Side-chain changes in a nanobody against a bacteriocin immunity protein

The target is a bacteriocin immunity protein from an uncultured Clostridium sp.

Target sequence: MNKKEQCTMAKDIIHSLYNCFAETKNNDLDNAQKVLLKAYKKLDSSNISGLSLYIERIVKYLYWTTFNNKIHLTLQQEDLIRQLSDIGKRTGLNGAYSGFRNESQF

Starting nanobody, numbered sequentially along the chain: QVQLQESGGGLVQPGGSLRLSCAASGSIFDIYSMGWYRQVPGKERELVATIYISGNTIFADSARGRFTISRGNAKNTVYLQMNNLKPEDTAVYYCWSEDAIFNSKRTWGQGTQVTVSS

The predicted pose of the binder on its target:
């Protein structure tokens, strides 16, 4: 998955997270929704250096703010945040799976 | 408004397969994503799979590798192919959709029962 595809996938997940938090109708999530909306708009510009670091900051903030406000994440919210975290890891340090492991001629 | 109708549920033996369908009707022109949740009585709903208008898909860990999600040619029907089914997959499966933009609420189907037992 190239960087553009990873960015698009992050935008899709963030859209789902925003709506998922909005449905909860909890004012303690207002700042999380604002961060998610800002992140979506920034990713839409398609000119982000450090995509992995930016996504990591979003994920850390989401966990921090929900913990700080004693909000129990639903399974849906938790799964979406974890999926977003996985995208961050793939854009940062993950090498492409590029070879045939059955190519044991090394 | 969007209306969702699931079909394809039923009883299947462990190791079997089922294909769920979700047909959207009504104001379908702004659907951003569709997907599947499942719920075992007494437990929280669990994400199964989502497909976005971009073509991107996401899966819960429990579904990854066994399930696939796809969209029909008209893009108003979504399919969940479930292979190598296990008793733990027994649940009511709900289709859902989101339209574009950040204030939309999800539309939910009525659910279809999947039972995996010998």
């Amino acid at each position: 998955m190239n960087k553009k595809e990873q960015c698009t996938m992050a935008k899709d997940i963030i859209h789902s997270l925003y709506n998922c938090f909005a449905e909860t109708k909890n004012n303690d999530l207002d700042n999380a929704q604002k961060v998610l909306l800002k992140a979506y708009k920034k990713l839409d510009s398609s000119n982000i250096s450090g995509l992995s670091l930016y996504i990591e900051r979003i994920v850390k903030y989401l966990y921090w703010t929900t913990f700080n406000n004693k909000i129990h994440l639903t399974l849906q919210q938790e799964d979406l945040i974890r999926q977003l975290s996985d995208i961050g890891k793939r854009t940062g340090l993950n090498g492409a799976y590029s070879g045939f492991r059955n190519e044991s001629q090394f | 408004q969007v209306q969702l109708q699931e079909s394809g549920g039923g009883l299947v033996q462990p190791g079997g397969s089922l294909r769920l369908s979700c047909a959207a009707s009504g104001s379908i022109f702004d659907i951003y994503s569709m997907g599947w949740y499942r719920q075992v009585p007494g437990k929280e709903r669990e994400l199964v799979a989502t497909i976005y208008i971009s073509g991107n898909t996401i899966f819960a860990d429990s579904a990854r590798g066994r399930f696939t999600i796809s969209r029909g040619n008209a893009k108003n029907t979504v399919y969940l192919q479930m292979n190598n089914l296990k008793p733990e997959d027994t649940a009511v499966y709900y289709c859902w959709s989101e339209d574009a933009i950040f204030n939309s609420k999800r539309t939910w189907g009525q659910g279809t029962q999947v039972t995996v037992s010998s």

All structures and binding effects described here are computed, not measured.

The first variant makes the change I58P in CDR2, where the isoleucine rests against target I13 and Q83. Versus the starting design, which serves as the baseline, I58P is predicted to bind worse and is not kept. No reliable pose emerges. Proline probably gives up nonpolar contact and may distort the backbone beside binder F59, which hydrogen-bonds to target Q83.

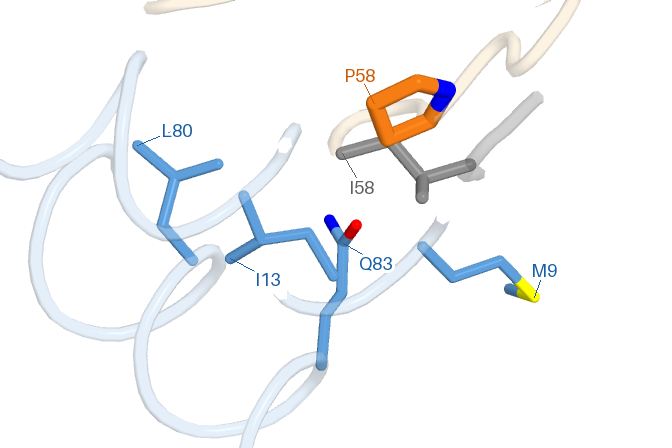
The I58P site near target M9, I13, L80 and Q83, with the old side chain gray, the new one orange and target residues blue. In every panel, a dashed line is a polar contact in that particular model; the discussion ignores those that don't recur across predictions.

In Y32H/N56S/R106N, the original CDR1 tyrosine hydrogen-bonds to target D12 and lies against H15. The CDR2 asparagine meets target M9 and D12, while the CDR3 arginine grazes target S16, E23 and Q76. By the model's reckoning, this variant binds about as well as the baseline, which stands. Both histidine and serine keep a hydrogen bond to target D12, suggesting that other donors can serve this acid. Binder H32 also bonds to target H15, but the contact with target M9 and a salt bridge from binder D61 to target R82 disappear.

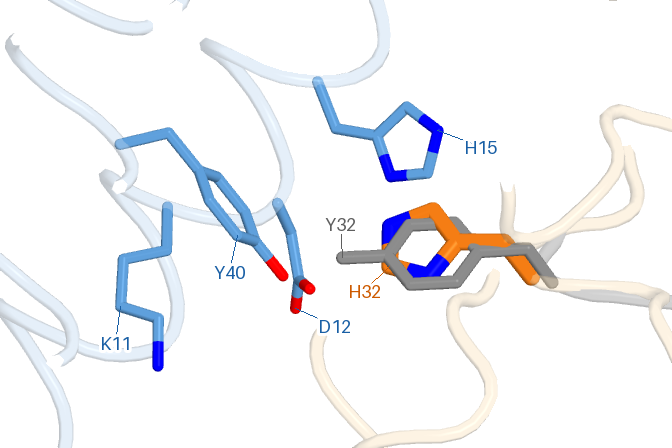
Y32H beside target K11, D12, H15 and Y40.

I101L alters a CDR3 residue that only brushes target H15 and N19. Where this change is made, predicted affinity climbs sharply, and the variant becomes the baseline. The leucine's backbone now hydrogen-bonds to target H15. Moving the side-chain branch away from the backbone may let the loop settle better, though this contact hardly explains so large a gain.

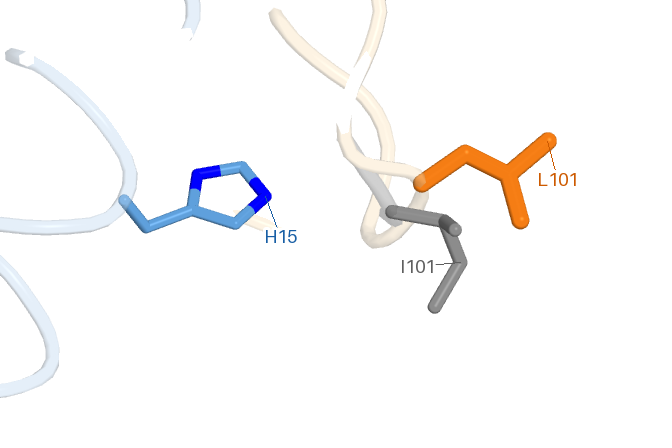
I101L beside target H15.

L101E/F102M replaces that leucine, with its backbone bond to target H15, and a phenylalanine nestled among target H15, Y18, L37 and Y40. As a result, predicted affinity is neither appreciably gained nor lost, and the baseline is retained. The glutamate loses the backbone bond, but methionine covers the same patch as phenylalanine, which suggests that the patch does not require a ring.

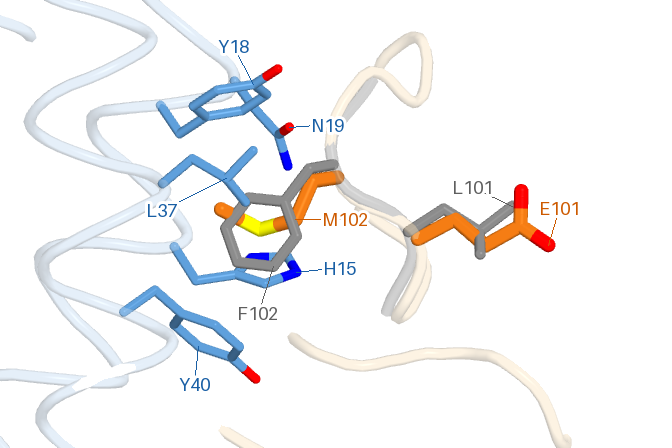
L101E/F102M with target H15, Y18, N19, L37 and Y40.

A100R/N103G/R106S falls within CDR3. The alanine and asparagine bond through their backbones to target H15 and N19, respectively, and in this baseline the arginine forms a salt bridge with target E23 and a hydrogen bond with Q76. The binder with these changes is a stronger predicted hit and is carried forward. Both backbone bonds survive, and the serine hydrogen-bonds to target E23, using its backbone as well. Binder E98 gains bonds to target H15 and the S16 backbone and no longer sits near the like charge of target E23. The loop seems better seated, but no single change can be credited.

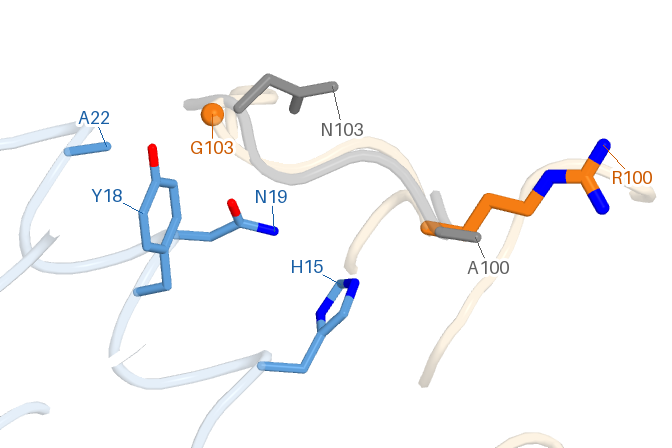
A100R/N103G with target H15, Y18, N19 and A22.

Y32E/E98L/F102W involves three well-connected residues. The tyrosine hydrogen-bonds to target D12 and Y40, the glutamate to target H15, S16 and N19, and the phenylalanine covers the patch around target Y18. The computed verdict is a severely impaired binder, and the changes are dropped. Binder E32 puts a negative charge beside target D12, and leucine cannot make the glutamate's side-chain hydrogen bonds. These are likelier causes than the tryptophan, which keeps the patch and adds a bond to target H15.

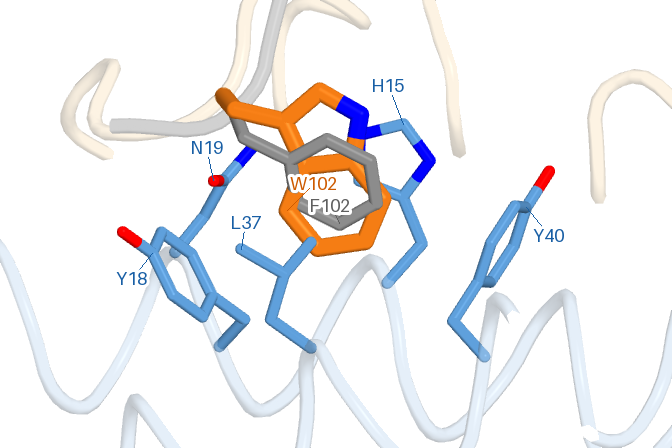
F102W among target H15, Y18, N19, L37 and Y40.

Y52R/L101R exchanges a CDR2 tyrosine that lies against target D12 and hydrogen-bonds to S16, together with the leucine, which now only skims target N19. Versus the baseline, the pair is predicted to bind far worse and is discarded. No dependable pose is found. Since binder position 101 has already accepted a charged residue, loss of the tyrosine is the more plausible cause.

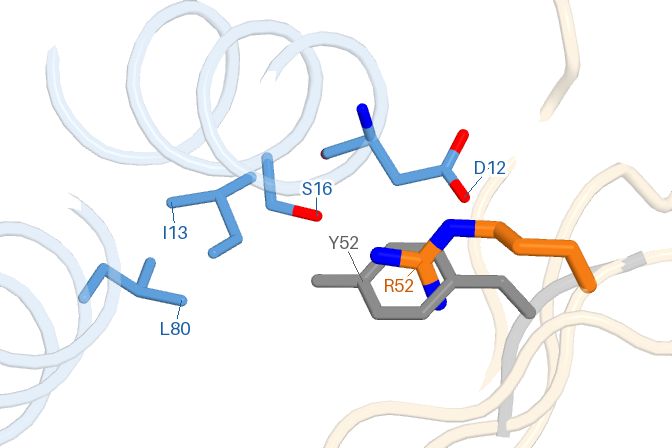
Y52R near target D12, I13, S16 and L80.

S33A/D99P changes a CDR1 serine with no stable target contact and a CDR3 aspartate that lightly touches target H15 and N19. By the model's reckoning, this variant is a stronger binder, and it becomes the baseline. Neither new residue adds a contact, and binder E98 loses its bond to target N19, so the contacts do not explain the gain. Stiffening the loop or removing a charge next to that glutamate may contribute.

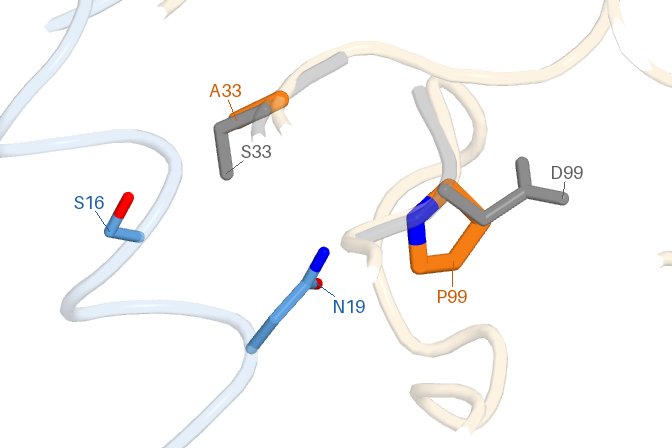
S33A/D99P near target S16 and N19.

Y52R/S54M/R100K replaces the tyrosine at target D12 and S16, a CDR2 serine that hydrogen-bonds to target D12, and the arginine whose backbone bonds to target H15. With these changes, predicted affinity falls steeply, so the baseline stays. The complex cannot be placed with confidence. Methionine lacks the serine's hydroxyl, which may compound the loss of the tyrosine.

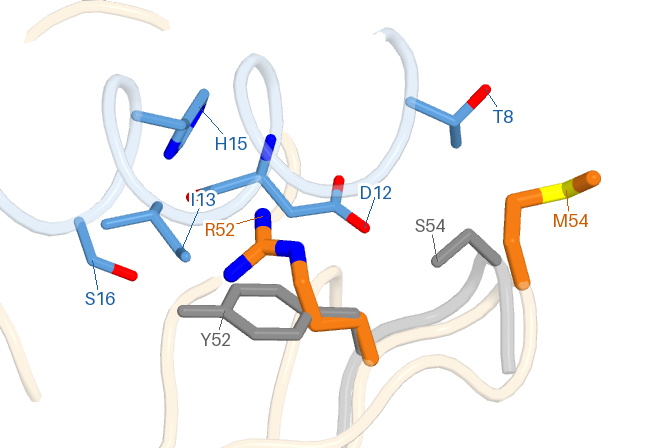
Y52R/S54M, laid onto the earlier design's pose, with target T8, D12, I13, H15 and S16.

E98Y replaces only the glutamate, which lies against target H15 and S16 and hydrogen-bonds to both. As a result, predicted affinity is lost, and the change is not adopted. The tyrosine leans on target S16 and N19 and reaches Q76 with a hydrogen bond. These contacts apparently do not repay the loss of a carboxylate that accepts bonds from the target helix.

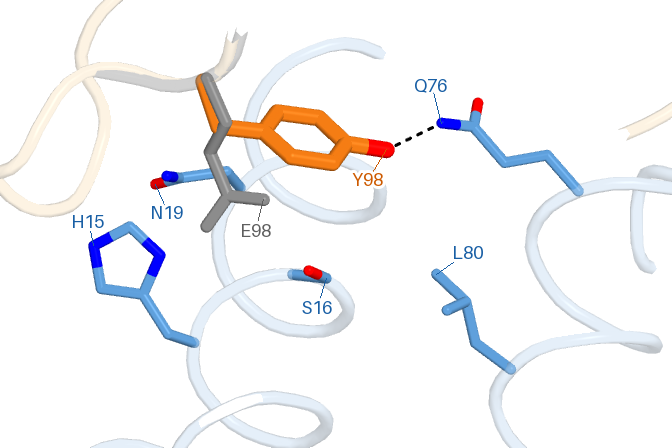
E98Y with target H15, S16, N19, Q76 and L80.

Y52K/W96N/F102M alters the tyrosine at target D12 and S16, a CDR3 tryptophan at the edge of target Q76, and the phenylalanine on the target Y18 patch. This binder is a much weaker predicted hit and is set aside. Lysine and methionine preserve their predecessors' contacts, while asparagine makes no lasting one. Elsewhere, binder E98 loses target H15, binder Y32 loses target Y40, and binder D61 gains a salt bridge to target R82 but nears the like charge of D79. Methionine was tolerated earlier, so the loss of either other aromatic residue is more suspect.

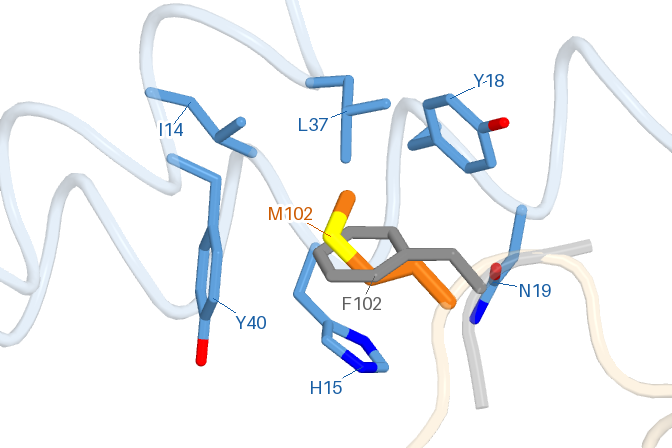
F102M among target I14, H15, Y18, N19, L37 and Y40.

F29S/E98D/R100K changes a CDR1 phenylalanine with no persistent target contact, the glutamate at target H15 and S16, and the arginine with a backbone bond to target H15. The computed verdict is a roughly equivalent binder, leaving the baseline in place. Aspartate hydrogen-bonds to target H15, S16 and N19, and lysine keeps the backbone bond. The carboxylate at binder position 98 thus seems to matter more than the length of its side chain.

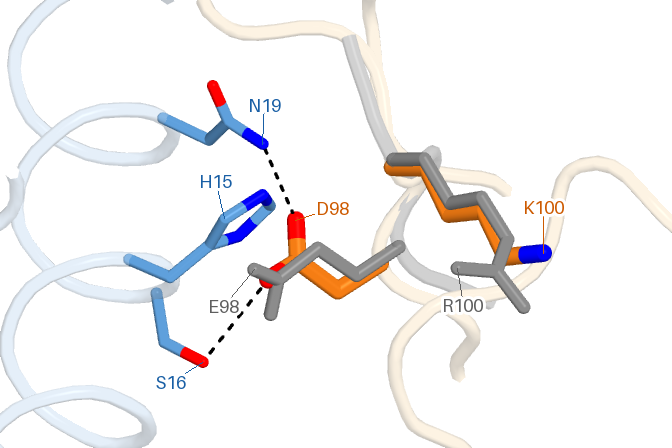
E98D/R100K with target H15, S16 and N19.

N56R/E98Y/S104T replaces the asparagine at target M9 and D12, the same glutamate, and a CDR3 serine on the fringe of target N19 and E23. Versus the baseline, it is predicted to bind far worse and is not retained. Arginine keeps target M9 but loses the bond to D12, tyrosine again trades the glutamate's bonds for one to target Q76, and threonine stays peripheral. The framework bonds from binder Y37 and E44 to target Q76 and L75 also vanish, so the disruption appears broader than with E98Y alone.

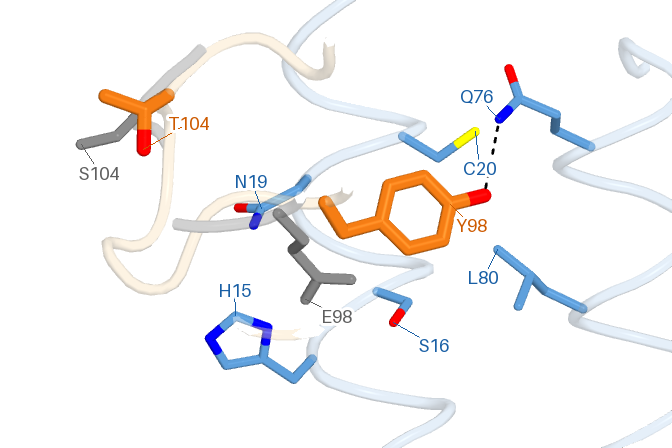
E98Y/S104T with target H15, S16, N19, C20, Q76 and L80.

P99A removes the proline, which makes only glancing contact with target H15 and N19. By the model's reckoning, the variant is about as good as the baseline, which is kept. Alanine is equally peripheral. The gain from S33A/D99P therefore probably owes more to the removal of aspartate, or to S33A, than to proline's rigidity.

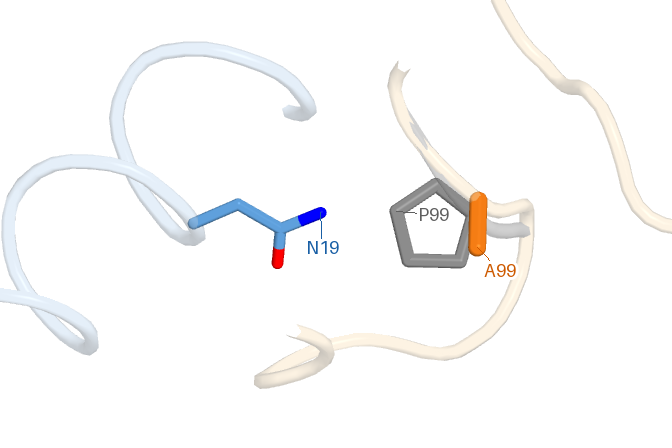
P99A near target N19.

F102Q puts a polar residue in place of the ring that lies on target H15, Y18, L37 and Y40. Where it is made, predicted affinity is essentially preserved, and the baseline is unchanged. Glutamine only grazes target Y18 and L37. Binder E98 and L101 gain bonds to target N19 and H15, respectively, while binder Y32, R100 and G103 lose bonds. The loop may compensate by shifting, and the patch seems less important than its contacts imply.

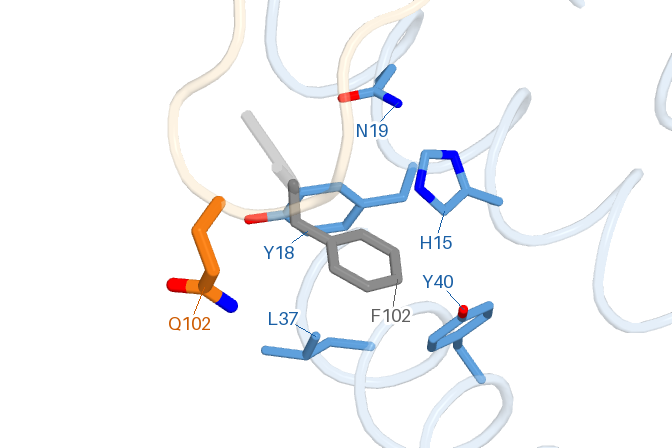
F102Q among target H15, Y18, N19, L37 and Y40.

Y52N/T57V/I58V lies within CDR2, affecting the tyrosine at target D12 and S16, a threonine that skims target M9, and the isoleucine on target I13 and Q83. As a result, much predicted affinity is lost, and the variant is dropped. No credible pose is obtained. Shrinking both contacting side chains probably leaves the target helix poorly covered, though their effects cannot be separated.

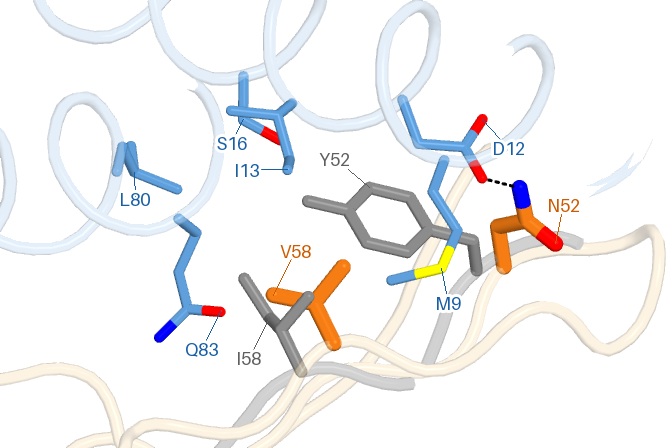
Y52N/I58V with target M9, D12, I13, S16, L80 and Q83.

Y52K/N56S/S106R changes that tyrosine, the asparagine at target M9 and D12, and the serine bonded to target E23. The resulting binder is a far weaker predicted hit, and the baseline holds. Its pose is uncertain. Binder S56 and R106 have each appeared in designs without such a collapse, which again points to the missing tyrosine.

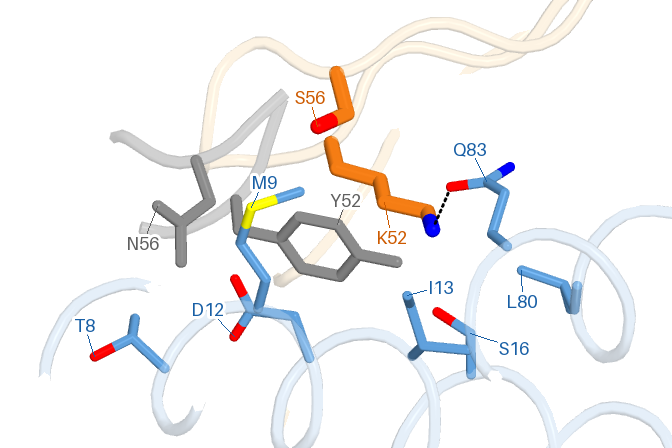
Y52K/N56S with target T8, M9, D12, I13, S16, L80 and Q83.

The best design overall carries S33A/D99P/A100R/I101L/N103G/R106S. It has a confidently modelled interface and is predicted to bind far better than the starting nanobody.

Final sequence: QVQLQESGGGLVQPGGSLRLSCAASGSIFDIYAMGWYRQVPGKERELVATIYISGNTIFADSARGRFTISRGNAKNTVYLQMNNLKPEDTAVYYCWSEPRLFGSKSTWGQGTQVTVSS

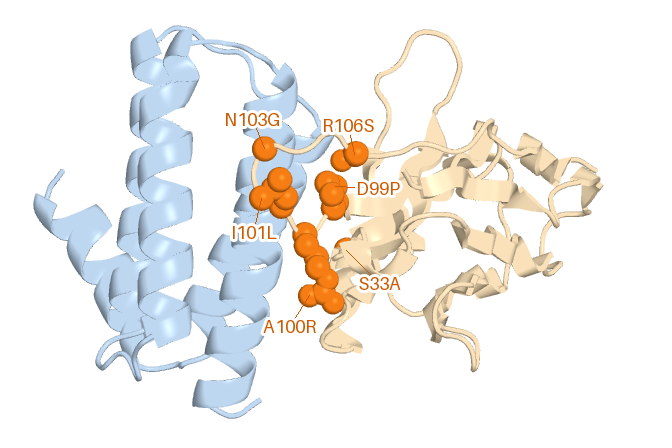
The final complex, with the target pale blue, the binder pale orange and the side chains that differ from the start as orange spheres.

The predictions favor a binder that follows the target helix from M9 to E23. Target D12 is best served by uncharged hydrogen-bond donors at binder positions 32, 54 and 56, and an acid beside it is best avoided. Tyrosine appears necessary at binder position 52: every variant with arginine, lysine or asparagine there fares far worse, although each carries other changes too. Binder position 58 favors isoleucine over proline against target I13 and Q83, while binder Y37, E44 and F59 supply hydrogen bonds to the neighboring target region.

In CDR3, the predictions favor a carboxylate at binder position 98, facing target H15 and S16, over an aromatic or aliphatic residue. Binder position 101 strongly prefers leucine to isoleucine, and position 99 accepts proline or alanine. R100, G103 and S106 are favored as a set, bonding through their backbones to target H15, N19 and E23. Binder position 102 tolerates phenylalanine, methionine or glutamine, so the polar contacts along the helix appear to matter more than filling the patch at target Y18, L37 and Y40.